# Side-chain swaps in a minibinder for an ArnR1-like winged helix protein

Target, an ArnR1-like winged helix-turn-helix domain-containing protein from unclassified Theionarchaea (possibly a single domain of it): MAQKRRLRILAGRVATREILETIVESERAQYKDFIGYASISSINLRLREMETCGLIEHHMSREEKREEWYTPTEAGIQFSKQLKQIDELDERISQE

Starting minibinder, 89 residues: SKEEIEKIRKKELIYFLNTLSKMYSILKKTYDKNKDKMSPETRQQFEDILTAIQFYIDTYKRYNEPPAEYELILKVLKKEVENALKKVQ

Folding the sequences together gives this model.
């Protein structure tokens, strides 16, 4: 069964913005880049949820060097921009 | 050699999966015994950790290689499991 899009729910989950922004800004983020945003269980759930929603892609090298990383999709980049715009609006409202 | 590298990676994968399975068993046993007496927050914490462990087991069995940062993952996860278990003691 295809999973319905849950971006509205995801936007409110812990660590969503921090993780996604890190992936978008680095274009190649690893687990160690997320340490401190939330518990490892929460980070794992967010990454899985973002991947399922098509916001990020998970990569693992099976060659000589073992590497594991995440890259953003176009949807992930756009969603990250939307989240930032919401924060900027909140900031402007509080200043007025 | 290639054969030695494959043996090392297989050993690391087995260690990773066995360590996860041990943590899962301890946490699951504690959860099943005490879930009706747990706060909703503690219950959710246990459920989140159990789900994360199952994800790691399923994913890296499929890859047939350990995660690139498996020692760091285990270190952080063990601490998280220890913290959760303390809330039921």
């Amino acid at each position: 069964m295809a999973q319905k899009r849950r971006l509205r729910i995801l936007a409110g989950r812990v660590a969503t913005r921090e993780i996604l922004e890190t992936i978008v800004e680095s274009e190649r983020a690893q687990y160690k880049d997320f340490i401190g945003y939330a518990s490892i269980s929460s980070i794992n759930l967010r990454l899985r949820e973002m991947e399922t929603c098509g916001l990020i892609e998970h990569h693992m090298s099976r060659e000589e060097k073992r590497e594991e990383w995440y890259t953003p999709t176009e949807a992930g980049i756009q969603f990250s921009k939307q989240l930032k715009q919401i924060d900027e609006l909140d900031e402007r409202i509080s200043q007025e | 050699s290639k054969e030695e590298i494959e043996k090392i990676r297989k050993k690391e994968l087995i260690y990773f999966l066995n360590t996860l399975s041990k943590m899962y068993s301890i946490l699951k046993k504690t959860y099943d015994k005490n879930k009706d007496k747990m706060s909703p927050e503690t219950r959710q914490q246990f459920e989140d950790i159990l789900t994360a462990i199952q994800f790691y087991i399923d994913t890296y069995k499929r890859y047939n290689e350990p995660p690139a940062e498996y020692e760091l993952i285990l270190k952080v996860l063990k601490k998280e499991v220890e913290n959760a278990l303390k809330k039921v003691q």

The site on the target had a helical part, including Tyr31, Ile40, Ser41, Asn44, Leu45 and Arg48, and a pair of strands carrying His58, Met60 and Glu68, joined by a loop containing Arg66. The binder's first helix reached that loop, its second ran from target Leu45 to the strands, and its third lay against target Tyr31, Ile35 and Ile40.

All structures and outcomes here were computed, and none was measured in a laboratory. Each design carried two swaps in the binder and was compared with the parent sequence, meaning the best design up to that point.

## A68S and E69K

The swaps A68S and E69K were predicted to impair binding. In the binder loop before the third helix, Ser68 kept alanine's backbone hydrogen bond to target Glu68 but no longer packed against target Glu67. Lys69 lost the glutamate's hydrogen bond to the backbone of target Lys32, and its positive charge may have been unwelcome near that lysine. The starting design remained the parent sequence.

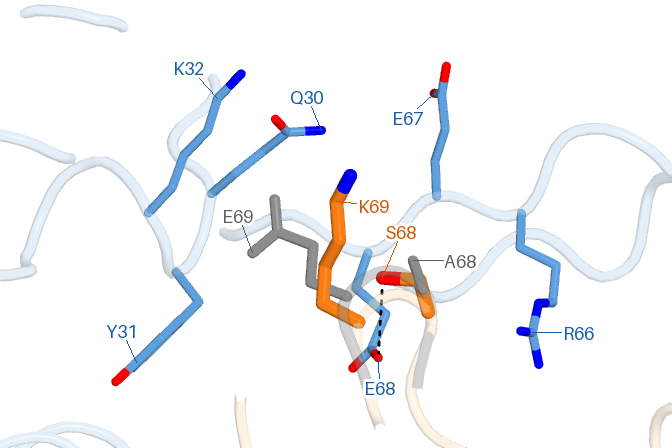
A68S and E69K near target Lys32, Arg66 and Glu68, with old side chains in gray, new ones in orange and target residues in blue. These views use one predicted model apiece and draw its polar contacts as dashes; the text follows the consensus of the predictions, so the two can differ.

## E12S and A68R

With E12S and A68R, the modelled interaction became much weaker, and no reliable pose emerged. Glu12, in the binder's first helix, had formed a salt bridge with target Arg66, which serine cannot do. Ala68 had rested against that same arginine, so a second positive charge there may have been repelled.

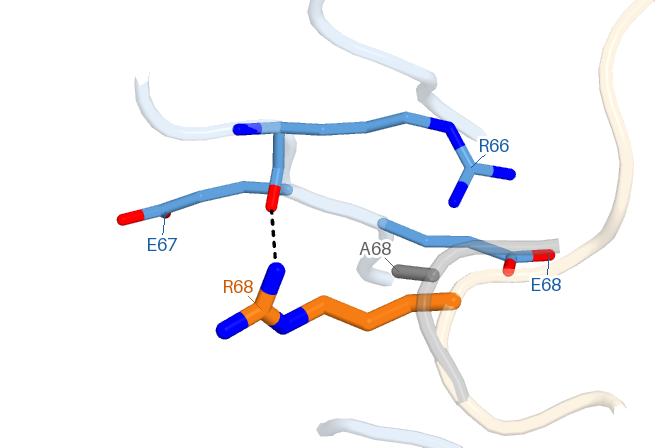
A68R beside target Arg66, Glu67 and Glu68.

## Y63N and E69D

The design carrying Y63N and E69D was predicted to bind more weakly. Tyr63, in the binder's second helix, had hydrogen-bonded to target His58 and packed against it and target Met60. The smaller Asn63 only grazed target Met60 and Arg62, while Asp69, one carbon shorter than glutamate, lost the bond to target Lys32. Both side chains seemed to lack the necessary reach.

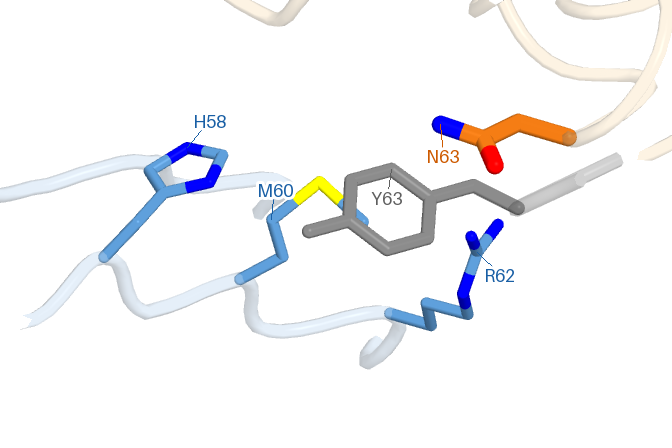
Y63N with target His58, Met60 and Arg62.

## D48Y and E69Y

Combining D48Y with E69Y weakened the modelled interaction and left the binder's placement uncertain. Binder Asp48 had packed against target Leu45, and binder Glu69 had bonded to the target Lys32 backbone. Two large rings may have been hard to accommodate, although no dependable contacts were available to show it.

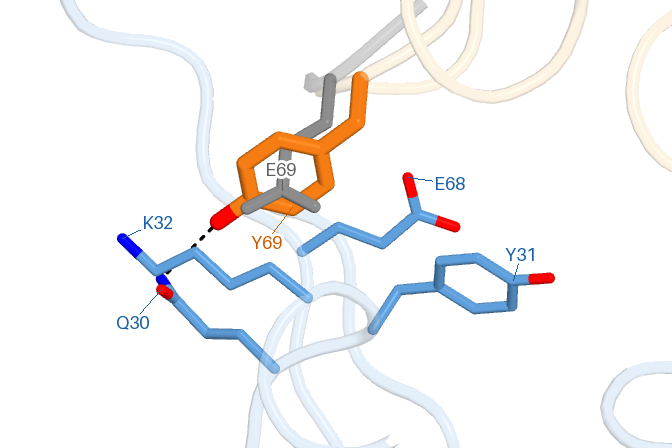
E69Y near target Tyr31, Lys32 and Glu68.

## E12K and A68D

E12K with A68D was predicted to impair binding severely, and the complex could not be modelled with confidence. Binder Lys12 reversed the charge that had paired with target Arg66. Binder Asp68 introduced an acid where alanine had lain by target Glu67 and Glu68, so repulsion was plausible at both positions.

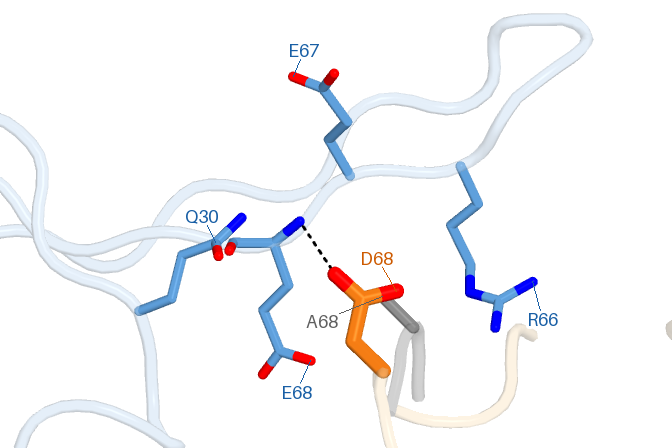
A68D beside target Arg66, Glu67 and Glu68.

## Y70P and L77A

Predicted binding was weaker after Y70P and L77A, both in the binder's third helix. Pro70, like the tyrosine before it, only brushed target Arg66. Leu77 had packed against target Ile40, whereas alanine made no persistent contact. Lost hydrophobic packing was a likely cost, though proline may also have altered the helix, since binder Leu72 lost touch with target Tyr31.

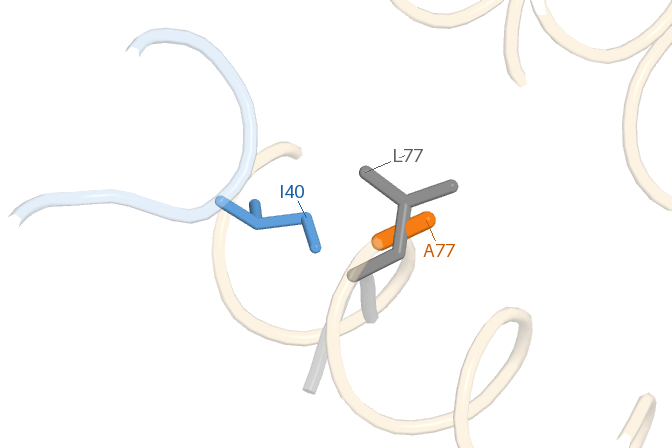
L77A opposite target Ile40.

## D48N and E80D

Although chemically conservative, D48N and E80D made the modelled interaction far weaker, with no trustworthy pose. Asn48 removed a binder charge beside target Leu45. Glu80, in the binder's third helix, had hydrogen-bonded to target Ser39 and Ser41 and to the backbone of target Ile40 and Ser41. Carboxylates suit the exposed amide groups at the start of a helix, and aspartate may have been too short to reach these.

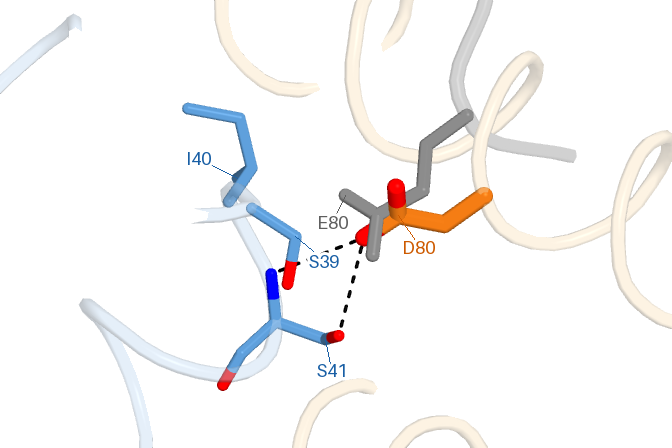
E80D with target Ser39, Ile40 and Ser41.

## E12W and A68W

The double tryptophan design, E12W and A68W, was predicted to bind much more weakly and had no well-defined pose. Trp12 could not reproduce the salt bridge to target Arg66. Trp68 put the largest side chain where the binder's backbone had bonded to target Glu68, possibly obstructing that close approach.

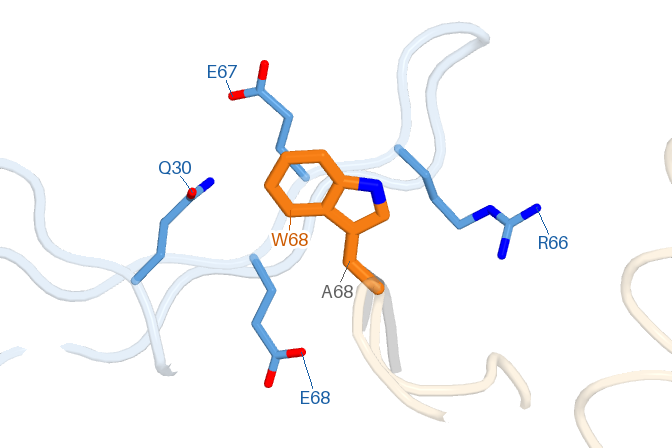
A68W beside target Gln30, Arg66, Glu67 and Glu68.

## A68E and L77Y

The modelled interaction weakened with A68E and L77Y. The new binder Glu68 kept the backbone bond to target Glu68 and added a side-chain bond to that residue's backbone, but lost alanine's packing against target Arg66 and Glu67. Binder Tyr77 still met target Ile40. Binder contacts with target Tyr31 and Lys32 also dropped away, suggesting that the extra bond came at the expense of the surrounding fit.

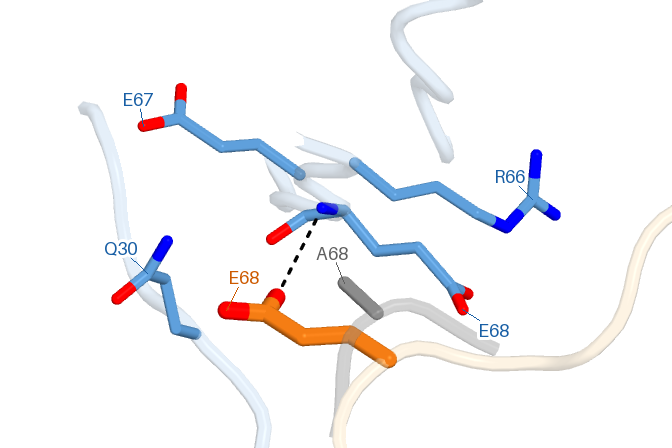
A68E near target Gln30, Arg66, Glu67 and Glu68.

## A52G and L72Y

A52G and L72Y together were predicted to impair binding, and the pose was unreliable. Glycine removed the binder methyl group that had packed against target Ser41 and Asn44, and it tends to destabilize helices. Tyrosine brought a ring and a hydroxyl to where binder Leu72 had met target Tyr31 and Ile35. Either swap could have been responsible.

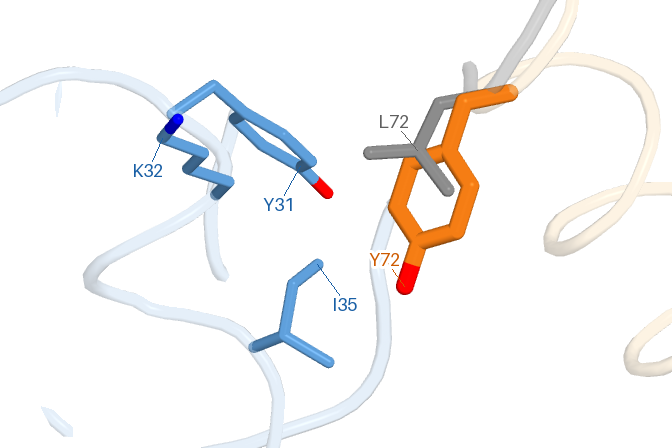
L72Y with target Tyr31, Lys32 and Ile35.

## A68L and E80D

A large loss of predicted binding followed A68L and E80D, again without a credible pose. Leucine added bulk beside the binder's backbone bond to target Glu68, and aspartate shortened the acid serving target Ser39 to Ser41. This second steep decline with Asp80 pointed to side-chain length, without isolating it.

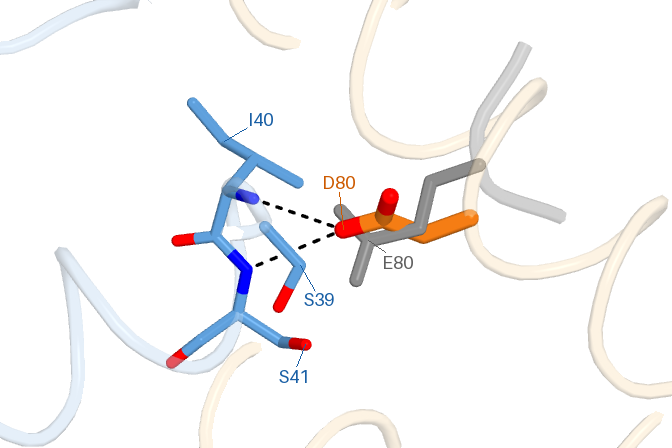
E80D opposite target Ser39, Ile40 and Ser41.

## L72F and V76F

L72F and V76F left the modelled interaction essentially unchanged. Binder Phe72 packed against target Tyr31 and Ile35, as leucine had, and binder Phe76 took over valine's contact with target Ile40. This hydrophobic patch apparently had room for rings, but they found no new partners. The starting design was still the parent sequence.

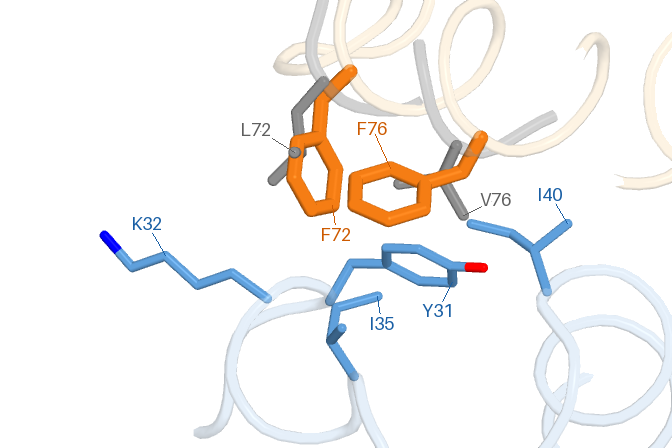
L72F and V76F with target Tyr31, Lys32, Ile35 and Ile40.

## F55Y and V76K

The design with F55Y and V76K was predicted to bind much more tightly and became the parent sequence. Binder Phe55 had packed against target Asn44 and Arg48, and tyrosine kept only the arginine contact. Binder Lys76 reached target Ile35 as well as Ile40, plausibly because its long hydrocarbon stem could span both while its charge stayed in water.

Elsewhere, binder Tyr56 gained a hydrogen bond to target Tyr31, binder Ala52 exchanged target Asn44 for Leu45, and binder Leu72 left target Tyr31. The interface seemed to have shifted, and neither swap could be credited alone.

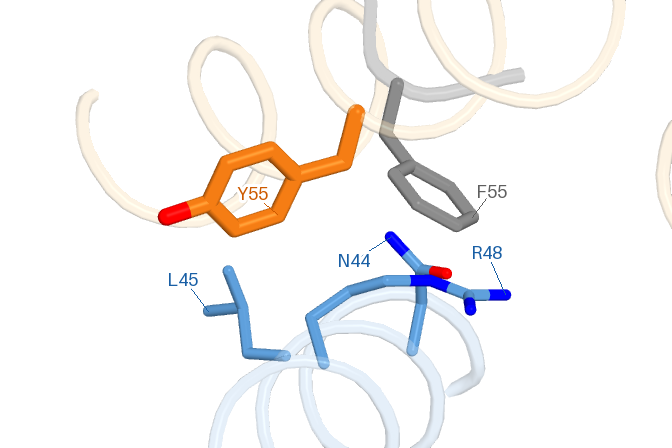
F55Y with target Asn44, Leu45 and Arg48.

## Y60N and P67D

Against this new parent sequence, Y60N and P67D made the modelled interaction much weaker and the pose indeterminate. Binder Tyr60 had packed against target Met60 and Glu68 and hydrogen-bonded to the latter, a double role that asparagine was probably too small to fill. Binder Pro67 had made only glancing contacts, but its rigidity may have shaped the loop.

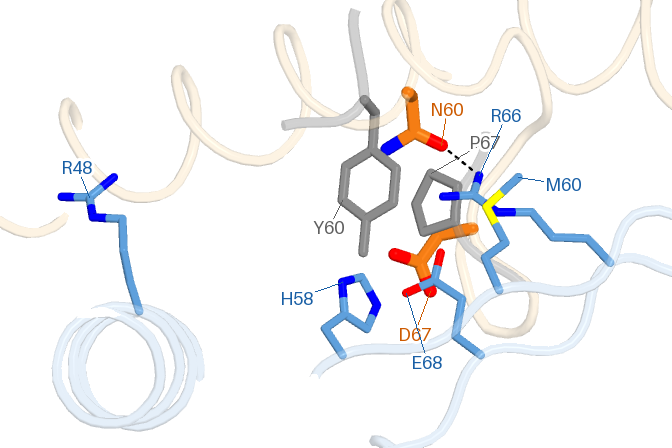
Y60N and P67D near target His58, Met60, Arg66 and Glu68.

## E69D and E80R

E69D with E80R was predicted to impair binding greatly, and no pose could be trusted. Binder Glu69 now only skimmed target Tyr31 and Lys32, leaving little to lose by shortening it. Arginine at binder position 80 was the likelier cause, since it cannot accept the hydrogen bonds that glutamate took from the target Ile40 and Ser41 backbone.

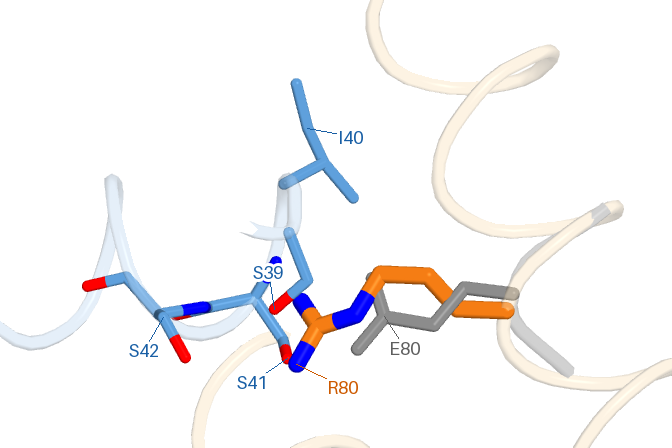
E80R near target Ser39 to Ser42, with the variant superimposed on the earlier design's pose.

## L72R and E80R

Predicted binding also fell sharply with L72R and E80R, and the binder's position was unresolved. Arg72 placed a charge where leucine had packed against target Ile35, while Arg80 again removed the carboxylate facing target Ser39 to Ser41. Repeating the result with a different partner swap strengthened the case for glutamate at 80.

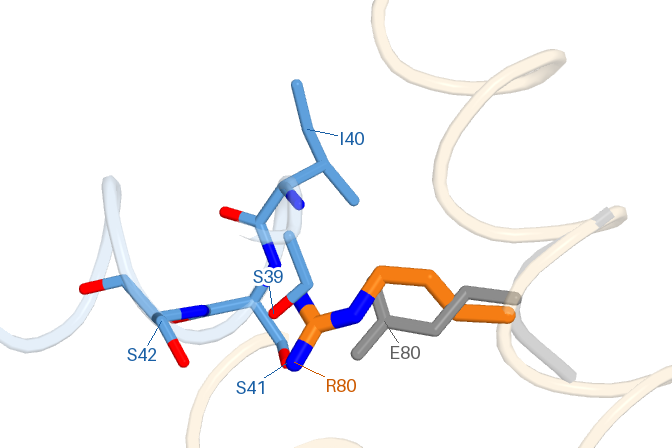
E80R beside target Ser39 to Ser42, shown by overlaying the variant on the earlier design's pose.

## E12L and I73V

E12L and I73V made little difference to the modelled interaction, and the parent sequence was retained. Binder Leu12 gave up the salt bridge to target Arg66 and had no lasting contact. Binder Val73 kept isoleucine's packing against target Tyr31 and also touched target Ile40. The salt bridge thus appeared dispensable here, perhaps offset by new hydrogen bonds from binder Arg9 and Pro66 to the backbone of the target's loop.

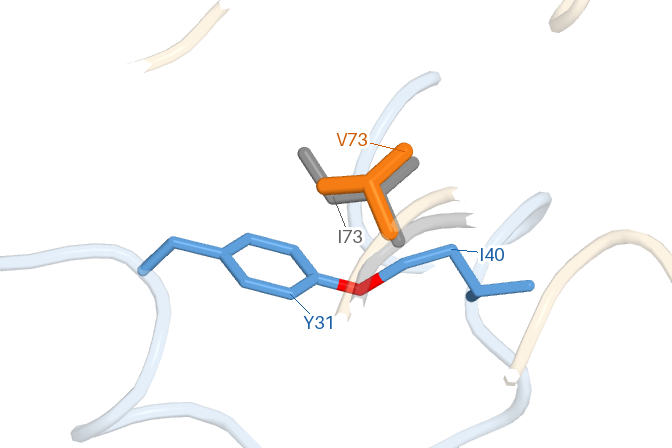
I73V with target Tyr31 and Ile40.

## D48S and L77A

The pair D48S and L77A was predicted to bind far more weakly. Binder Asp48 and Leu77 had packed against target Leu45 and Ile40, respectively, and their smaller replacements made only faint contact. Binder Ala52 also lost target Leu45. Both hydrophobic target residues were probably left less covered, which new contacts around the target's loop did not appear to offset.

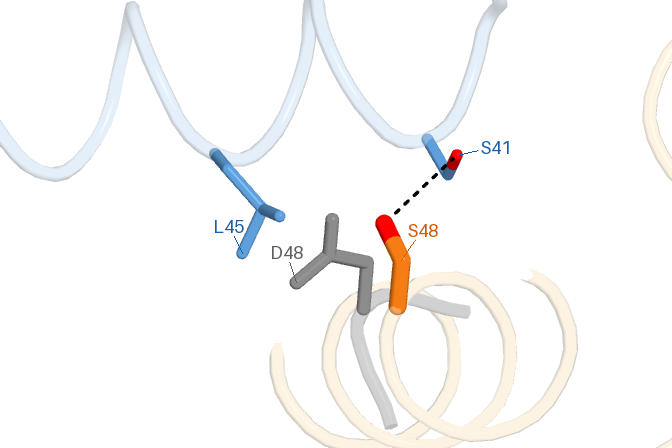
D48S with target Ser41 and Leu45.

## Q45E and Y56L

Q45E and Y56L strengthened the modelled interaction, and both were carried forward. Neither glutamine nor glutamate at binder position 45 made a sustained target contact. Binder Leu56 kept tyrosine's packing against target Asn44 but lost its hydrogen bond to target Tyr31, while binder Tyr55 gained one to target Glu51. The smaller leucine may have let its neighbour settle into that bond, though an indirect effect of binder Glu45 could not be excluded.

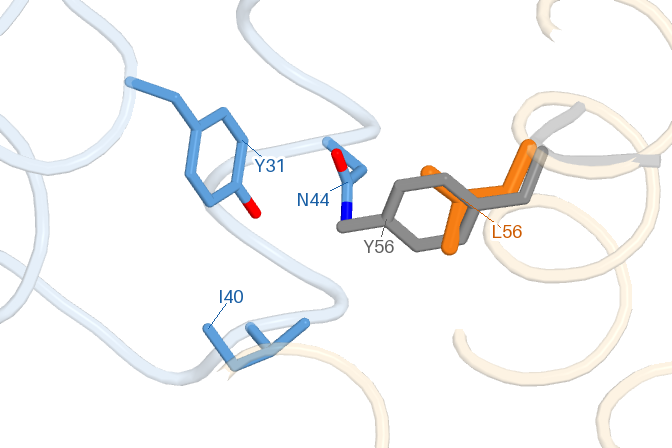
Y56L with target Tyr31, Ile40 and Asn44.

## The resulting design

The best design overall carried Q45E, F55Y, Y56L and V76K. It had a confidently modelled interface and was predicted to bind much more tightly than the starting design.

Final sequence: SKEEIEKIRKKELIYFLNTLSKMYSILKKTYDKNKDKMSPETRQEFEDILTAIQYLIDTYKRYNEPPAEYELILKKLKKEVENALKKVQ

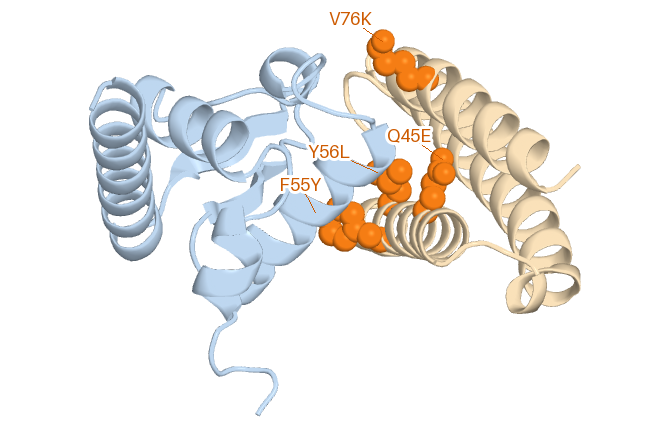
The final complex, with the target in pale blue, the binder in pale orange and side chains that differ from the start as orange spheres.

## What the predictions favored

Because swaps came in pairs, these preferences were inferred rather than isolated. The most consistent was for glutamate at binder position 80, accepting hydrogen bonds around target Ile40 and Ser41. Every design with aspartate or arginine there was predicted to bind far more weakly.

The patch formed by target Tyr31, Ile35 and Ile40 favored hydrocarbon cover from binder Leu72, Ile73 or Val73, Leu77 and the stem of Lys76. Along the binder's second helix, the predictions favored Asp48 and Ala52 against target Leu45, Tyr55 against target Arg48 and Glu51, and Leu56 against target Asn44. The target's strands suited binder Tyr60 and Tyr63, which combined ring packing with hydrogen bonds.

At binder position 68, which bonded through its backbone to target Glu68, no design with a larger residue matched alanine. The predictions argued against enlarging that side chain, shrinking Leu77 or either strand-facing tyrosine, and shortening or reversing the acid at position 80. The salt bridge from binder Glu12 to target Arg66 appeared less essential.